The target was a MarR family transcriptional regulator from Streptomycetaceae: MSSTTPILLNSQIIGRAHYAARALLDRELDRTGTTFHQSMALNATAAEGGVAETSRIVELLTSTLKISADTAHATVAELLAAELIEPLEPLAGQGPRVALTEAGRAVQGRLASVATDFGPRVYGGIPEEDLAVAGRVLTEVIARANAAYEQTADRY

The starting binder was a nanobody: QVQLVESGGGSAQPGGSLRLSCAVSGSNFIGLEMGWFRQAPGKQRELVARINSENGKPNYADSVKGRFTISRDNGWNTVYLQSNSLKPEDSAVYYCNVLVIEGFFFILERYWGQGTQVTVSS

A model of the two together, with the target as the first chain:
Amino acid sequence: MSSTTPILLNSQIIGRAHYAARALLDRELDRTGTTFHQSMALNATAAEGGVAETSRIVELLTSTLKISADTAHATVAELLAAELIEPLEPLAGQGPRVALTEAGRAVQGRLASVATDFGPRVYGGIPEEDLAVAGRVLTEVIARANAAYEQTADRY
Amino acid sequence: QVQLVESGGGSAQPGGSLRLSCAVSGSNFIGLEMGWFRQAPGKQRELVARINSENGKPNYADSVKGRFTISRDNGWNTVYLQSNSLKPEDSAVYYCNVLVIEGFFFILERYWGQGTQVTVSS
């Protein structure tokens, strides 16, 4: 008896790999009282140099995480209420802006540090060429899924 | 790890056109957004245009709407800025940028090119 059929990439493997890796981050999210969506909003603000328009944060959350605009706006409101971000005076020609507070920077930095530590723990020892192939294939899958999503929205 | 190379800058007459290009290369990243910013002497850097890689939607600064067009290759390795009806106020150093997810888990970074000068004579 021999059953050595290769496992082909599929959405179940992608999803389970994501949740397994995310579980490592989820322990730190629980410790800081921060949700995954909130952590992404903090990361987005930090990537803009610590100041971002609210519409930019919402755009990144909705396009990347495929969540609703209402959920993304609620996430920003939660961060404001938690004082991890704060409103800034508007600039001419710009919409509402927010900035990371000192507390927001500390939480974002803690989460980023934990996430960075995951790399060697999870991917270490896997041949680099295998990771490169997986990265190329998954990037193509993302592009094809996004295209299909946009095409079917237009038909209905 | 991500490298950006701008080209297409130069001199133009008022009402003229220039096409800026930005080639993005590197490994182990996923581009979420590509864009162009500009900075004139003595002024703060300002957004010109950006395009969301996930849905292809562009955004423009009010000062360039209807005159500039941002676009990208199907492979999202190159972003373009077609700059028409140029004005002296458009003179600035133009910087390409990309917002990426890189590393092993949910790290967002923004990378910038070295800039290319656009000069529109007065």

The site was largely helical. In the starting complex, the binder's CDR3 loop laid aromatic side chains against a mostly nonpolar surface that included target Ala21, Phe36, Met40 and Tyr123. Charged binder residues faced target Glu48, Arg56 and Glu59, while CDR2 met target Ser63 and Asn146. Numbering is sequential along each chain and follows no antibody scheme.

All structures and outcomes here were computed predictions, not laboratory measurements. Each design was compared with the parent sequence, the best design up to that point.

## Design 1: positions 50 and 105

Changing Arg50 to Gln and Phe105 to Trp was expected to leave affinity about the same. Gln50 traded a salt bridge with target Glu59 for a hydrogen bond to target Arg56, whose positive charge had lain close to that of Arg50. The larger ring at 105 left target Ala21 and Leu25 for His18 and Phe36. Gains and losses may have balanced, and neither substitution was kept.

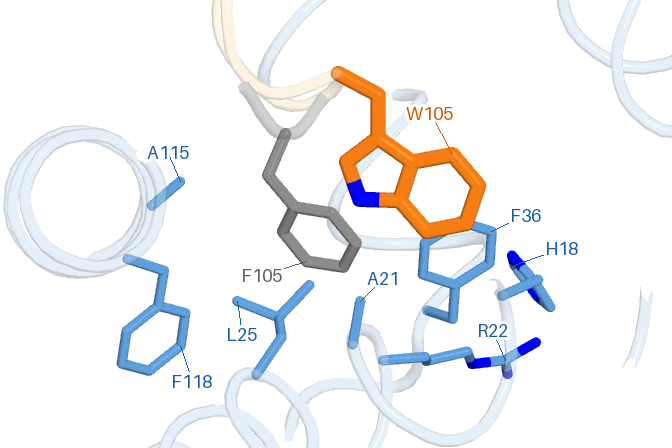
Phe105 to Trp near target His18, Arg22 and Phe36, with the old side chain gray, the new one orange and target residues blue. Here and below, any dashes link polar atoms that lie close in one sampled model; the text follows the consensus of the predictions, so the two can differ.

## Design 2: positions 99 and 106

With Leu99 to Ala and Phe106 to Tyr, the nanobody was expected to be a weaker binder, and the pair was dropped. Alanine no longer reached target Leu60, whereas Tyr106 preserved the old contacts and added target His18. The lost hydrophobic contact at 99 was the likelier cause.

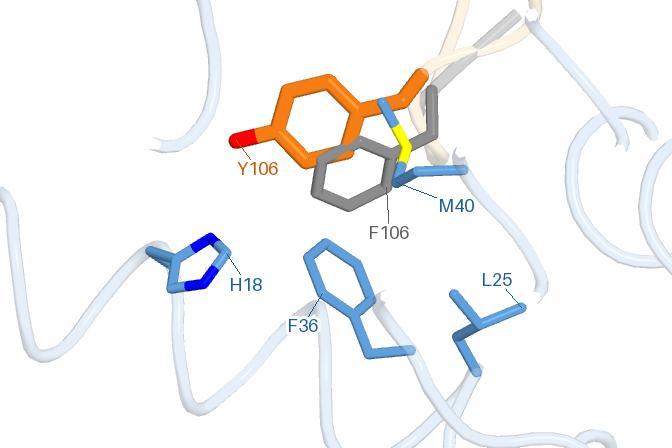
Phe106 to Tyr beside target His18, Phe36 and Met40.

## Design 3: positions 31, 54 and 101

Together, Gly31 to Leu, Glu54 to Asn and Ile101 to Phe were expected to enhance affinity. Phe101 settled against target Met40 and Thr64, where isoleucine had made no lasting contact, plausibly burying more nonpolar surface. Asn54 added a hydrogen bond to the backbone of target Ser63 and bonded to target Asn146 through its own backbone. Position 31 remained out of steady contact, and binder Phe105 lost target Arg22 and Leu25. All three substitutions entered the parent sequence, their separate effects unresolved.

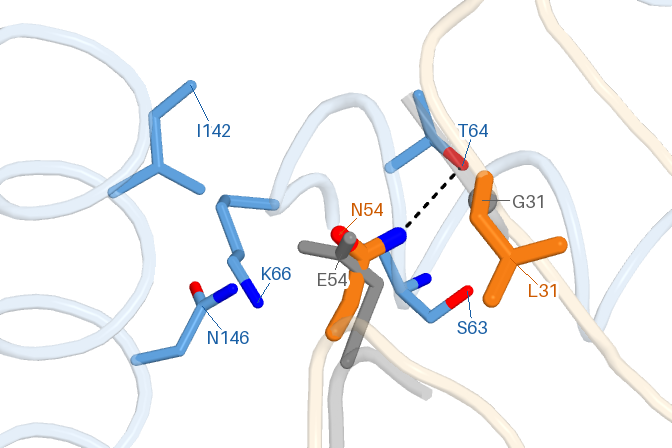
Glu54 to Asn and Gly31 to Leu, with target Ser63, Thr64 and Asn146.

## Design 4: positions 50 and 107

Arg50 to Ser and Ile107 to Ser made little difference to expected affinity and were not retained. Ser50 gave up both the attraction to target Glu59 and the repulsion from target Arg56, while binder Asn52 picked up a hydrogen bond to that glutamate. Ile107 had only grazed target Ala112 and Ala115, so probably had little to lose.

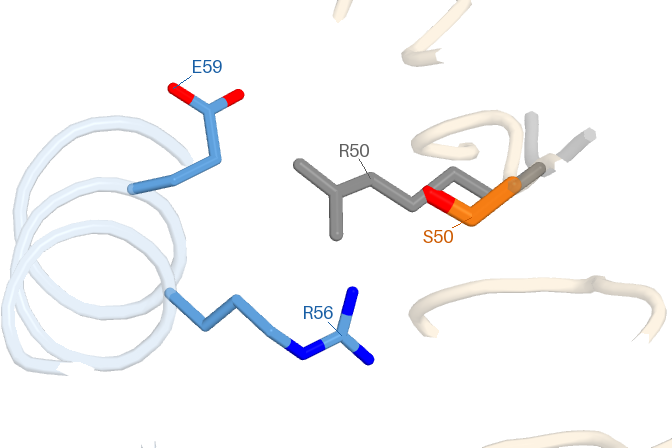
Arg50 to Ser opposite target Arg56 and Glu59.

## Design 5: positions 59 and 106

A design carrying Asn59 to His and Phe106 to His was expected to bind about as well as the parent sequence, which stood. Binder position 59 lost only a faint contact with target Glu59. His106 exchanged target His18 for Met40 but kept target Phe36 and the backbone hydrogen bond to target Asn43, suggesting that a more polar ring could serve.

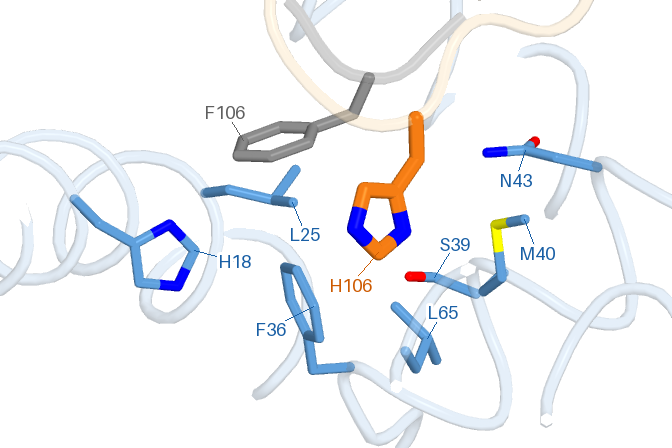
Phe106 to His among target Phe36, Met40 and Asn43.

## Design 6: positions 50, 59 and 105

The combination of Arg50 to Lys, Asn59 to Ser and Phe105 to Leu was expected to reduce affinity and was discarded. Lysine reproduced arginine's charge pairings but no longer rested against target Arg56, and Ser59 lost a marginal contact. Leu105 retained target Ala21 and Ala115 and added Val114. These modest differences did not clearly explain the decline.

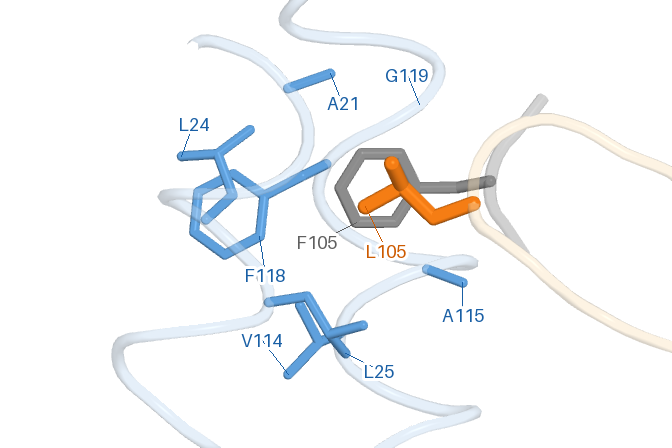
Phe105 to Leu near target Ala21, Val114 and Ala115.

## Design 7: positions 33, 104 and 108

After Glu33 to Asp, Phe104 to Trp and Leu108 to Val, expected affinity was essentially unchanged, and none was adopted. The shorter acid still paired with target Arg56. Trp104 covered target Pro120 as well as Gly119 and Tyr123, while Val108 stayed on target Asn43 and swapped Ala44 for Ala47. The substitutions may have been individually neutral or mutually offsetting.

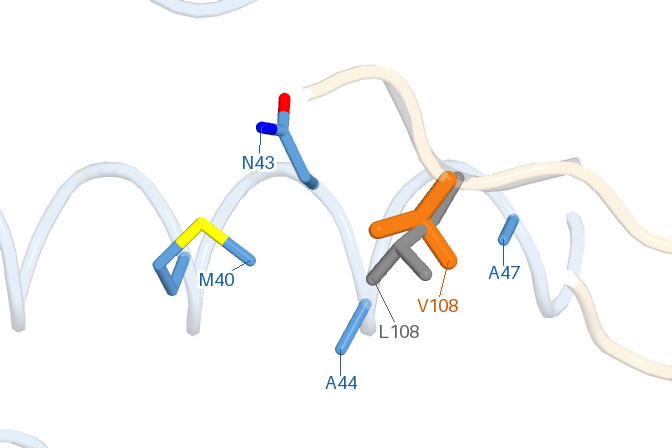
Leu108 to Val beside target Asn43, Ala44 and Ala47.

## Design 8: positions 50 and 54

Arg50 to Lys with Asn54 to Leu gave what was expected to be a weaker binder, so the parent sequence remained. Lys50 lost the salt bridge to target Glu59 yet stayed near the positive target Arg56. Leu54 still touched target Ser63, but the hydrogen bonds to that serine and to target Asn146 disappeared. Either loss of polar pairing could have contributed.

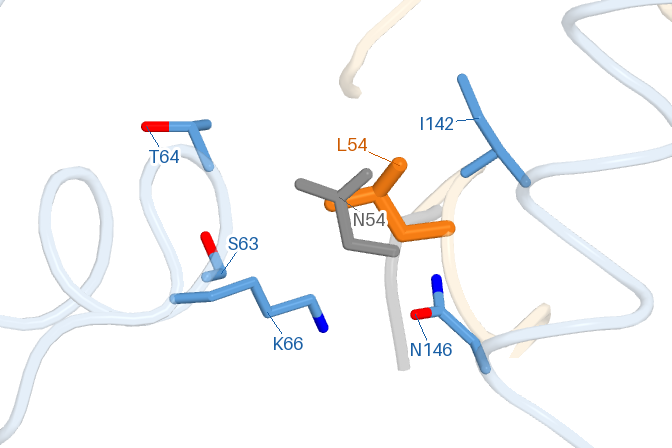
Asn54 to Leu near target Ser63 and Asn146.

## Design 9: positions 57 and 106

Lys57 to His and Phe106 to Ile were expected neither to enhance nor to reduce affinity, and were set aside. Position 57 still only brushed target Glu150. Ile106 left target His18 for a broader nonpolar patch including Leu25, Met40 and Leu111. Losses elsewhere may have offset this, as binder Arg50 parted from target Glu59 and binder Phe104 from target Tyr123.

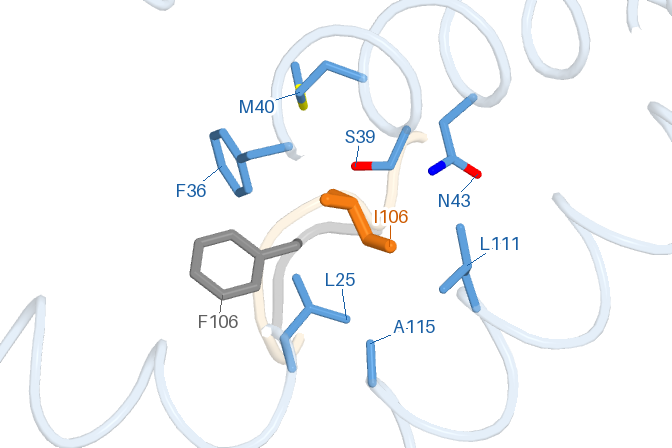
Phe106 to Ile among target Leu25, Phe36, Met40 and Leu111.

## Design 10: positions 30 and 108

With Ile30 to Leu and Leu108 to Met, the design was expected to be a stronger binder and became the parent sequence. Ile30 had merely skimmed target Thr139, whereas leucine lay against target Ile142. Met108 met the same target Asn43 and Ala44 as its predecessor. The new hydrophobic contact offered one explanation, although flexible methionine might also have fitted better.

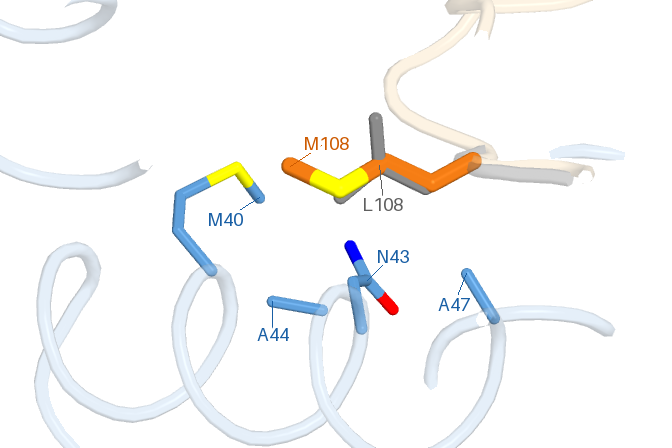
Leu108 to Met beside target Asn43 and Ala44.

## Design 11: positions 33 and 106

Changing Glu33 to Asp and Phe106 to Gly was expected to have little effect on affinity, and neither was carried forward. Asp33 preserved the salt bridge to target Arg56. Glycine surrendered the ring's contacts with target His18, Leu25, Phe36 and Met40, and the hydrogen bond to target Asn43. Binder Phe104 gained target Ala21 and Ala115, but the contacts did not fully explain such tolerance.

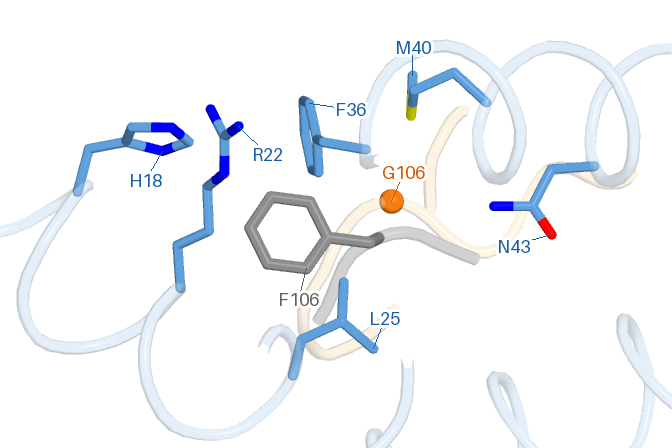
Phe106 to Gly near target His18, Leu25, Phe36 and Met40.

## Design 12: positions 30, 99 and 101

Leu30 to Val, Leu99 to Tyr and Phe101 to Leu were jointly expected to reduce affinity and were not kept. Valine fell short of target Ile142, and Leu101 scarcely reached target Met40 and Thr64. Tyr99 held target Leu60 and extended to Ala47 and Arg56. The shortened side chains probably sacrificed useful packing, though a cost from the bulkier tyrosine could not be excluded.

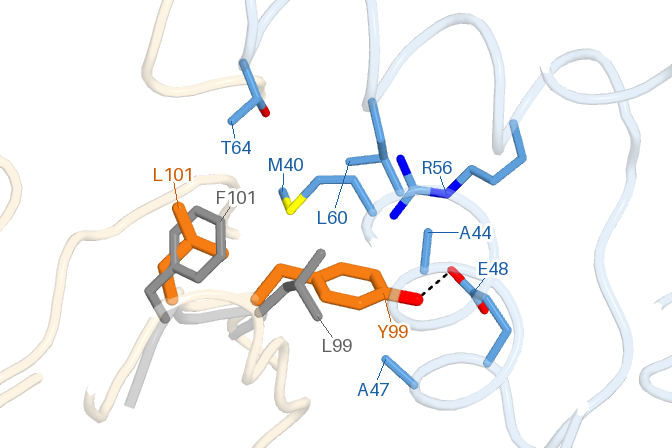
Leu99 to Tyr and Phe101 to Leu, with target Met40, Arg56, Leu60 and Thr64.

## Design 13: positions 30, 55 and 108

The design with Leu30 to Phe, Asn55 to Tyr and Met108 to Arg was expected to be a far weaker binder and was rejected. Phe30 kept target Ile142, and Tyr55 touched target Ser63 as well as Glu150, but Arg108 withdrew from target Asn43 and Ala44. The nanobody shifted on the site, rearranging the contacts of its Phe104 and Phe105. A long, charged side chain may have suited the uncharged patch poorly, although it was not tested alone.

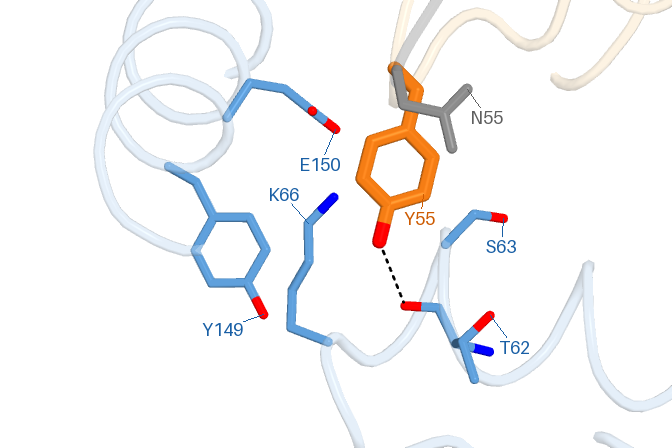
Asn55 to Tyr near target Ser63 and Glu150.

## Design 14: positions 106, 109 and 110

Phe106 to Tyr, Glu109 to Lys and Arg110 to Thr left expected affinity roughly level, and the parent sequence stood. Tyr106 lost target His18 and Leu25, position 109 stayed peripheral, and binder Leu30 slipped off target Ile142. Thr110 replaced a salt bridge to target Glu48 with a hydrogen bond to the backbone of target Ala47. Relief of repulsion from target Arg56 may have compensated.

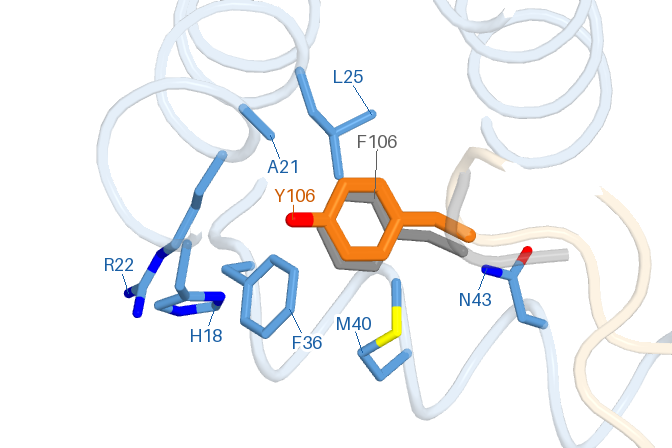
Phe106 to Tyr among target His18, Leu25, Phe36 and Met40.

## Design 15: positions 107 and 110

Ile107 to Phe with Arg110 to Asn was expected to give a comparable binder and was not adopted. The ring kept target Ala112 but not Ala115. Like threonine, Asn110 bonded to the backbone of target Ala47, again suggesting that a neutral polar group could replace an arginine caught between opposite charges.

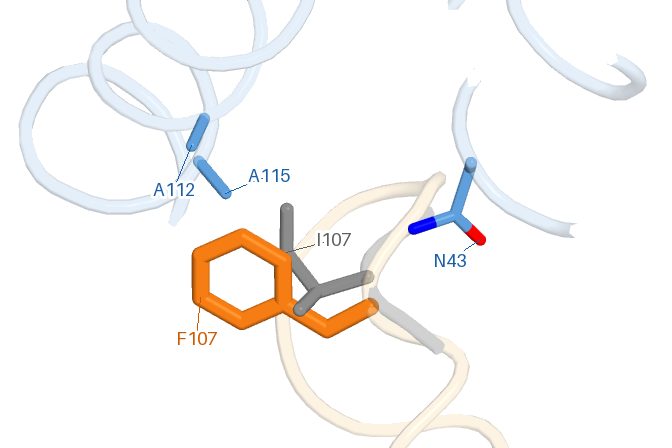
Ile107 to Phe beside target Ala112 and Ala115.

## Design 16: positions 58 and 104

Pro58 to Leu and Phe104 to Trp were expected to enhance affinity, and both joined the parent sequence. Phenylalanine had rested on target Tyr123, while the broader indole also spanned target Gly119 and Pro120. Position 58 made no steady contact before or after. Wider aromatic coverage may have helped, but Trp104 had made the same contacts in design 7 without a net gain, so its companions, or an indirect effect of removing proline, may have mattered.

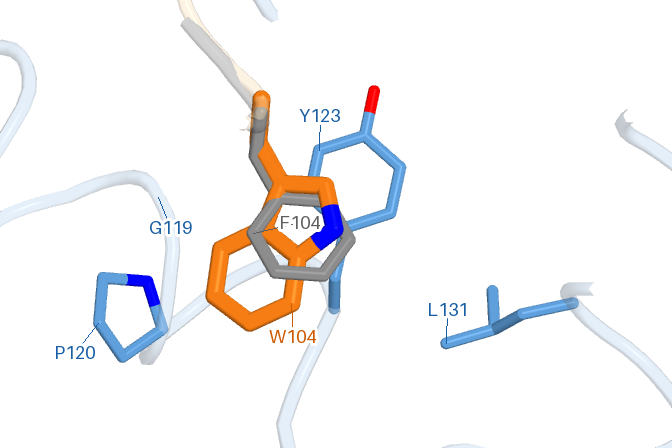
Phe104 to Trp beside target Gly119, Pro120 and Tyr123.

## Design 17: positions 50 and 54

Following Arg50 to Leu and Asn54 to Leu, affinity was expected to hold steady, and neither was kept. Leu50 shed both the salt bridge to target Glu59 and the repulsion from target Arg56. Leu54 lost the side-chain hydrogen bond to target Asn146, kept the backbone one, and lay against target Ser63 and Thr64. The contrast with design 8 pointed to lysine, or the backbone bond lost there, as the earlier liability.

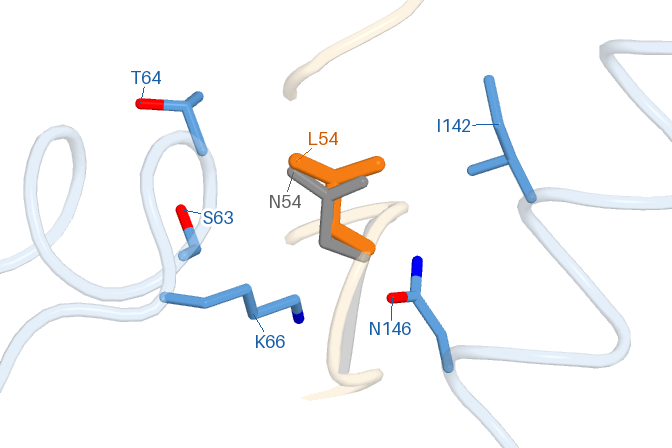
Asn54 to Leu with target Ser63, Thr64 and Asn146.

## The resulting binder

Design 16 was the best overall and was expected to be a far stronger binder than the starting nanobody. It carried Ile30 to Leu, Gly31 to Leu, Glu54 to Asn, Pro58 to Leu, Ile101 to Phe, Phe104 to Trp and Leu108 to Met, and its interface was predicted with confidence.

Its sequence was: QVQLVESGGGSAQPGGSLRLSCAVSGSNFLLLEMGWFRQAPGKQRELVARINSNNGKLNYADSVKGRFTISRDNGWNTVYLQSNSLKPEDSAVYYCNVLVFEGWFFIMERYWGQGTQVTVSS

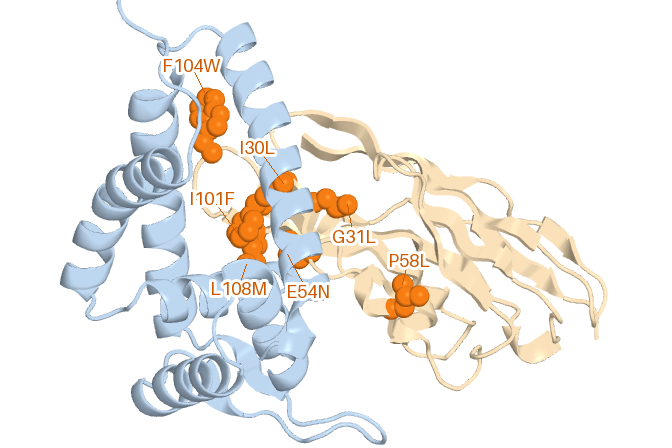
The whole final complex, with the target pale blue, the binder pale orange and side chains that differ from the start as orange spheres.

The predictions favored hydrophobic binder side chains large enough to reach their partners: Leu30 on target Ile142, Leu99 on target Leu60, Phe101 on target Met40 and Thr64, Trp104 across target Gly119, Pro120 and Tyr123, and Met108 on target Asn43 and Ala44. The favored designs also held an acid at 33 opposite target Arg56 and hydrogen bonds from CDR2 to target Ser63 and Asn146. Because substitutions came in groups, these assignments remained inferences.

Binder position 106 was permissive despite its extensive contacts, and the arginines at 50 and 110 could give way to neutral residues. The predictions disfavored designs that shortened 30, 99 or 101 or placed lysine at 50, and most of all the one that combined arginine at 108 with aromatic rings at 30 and 55.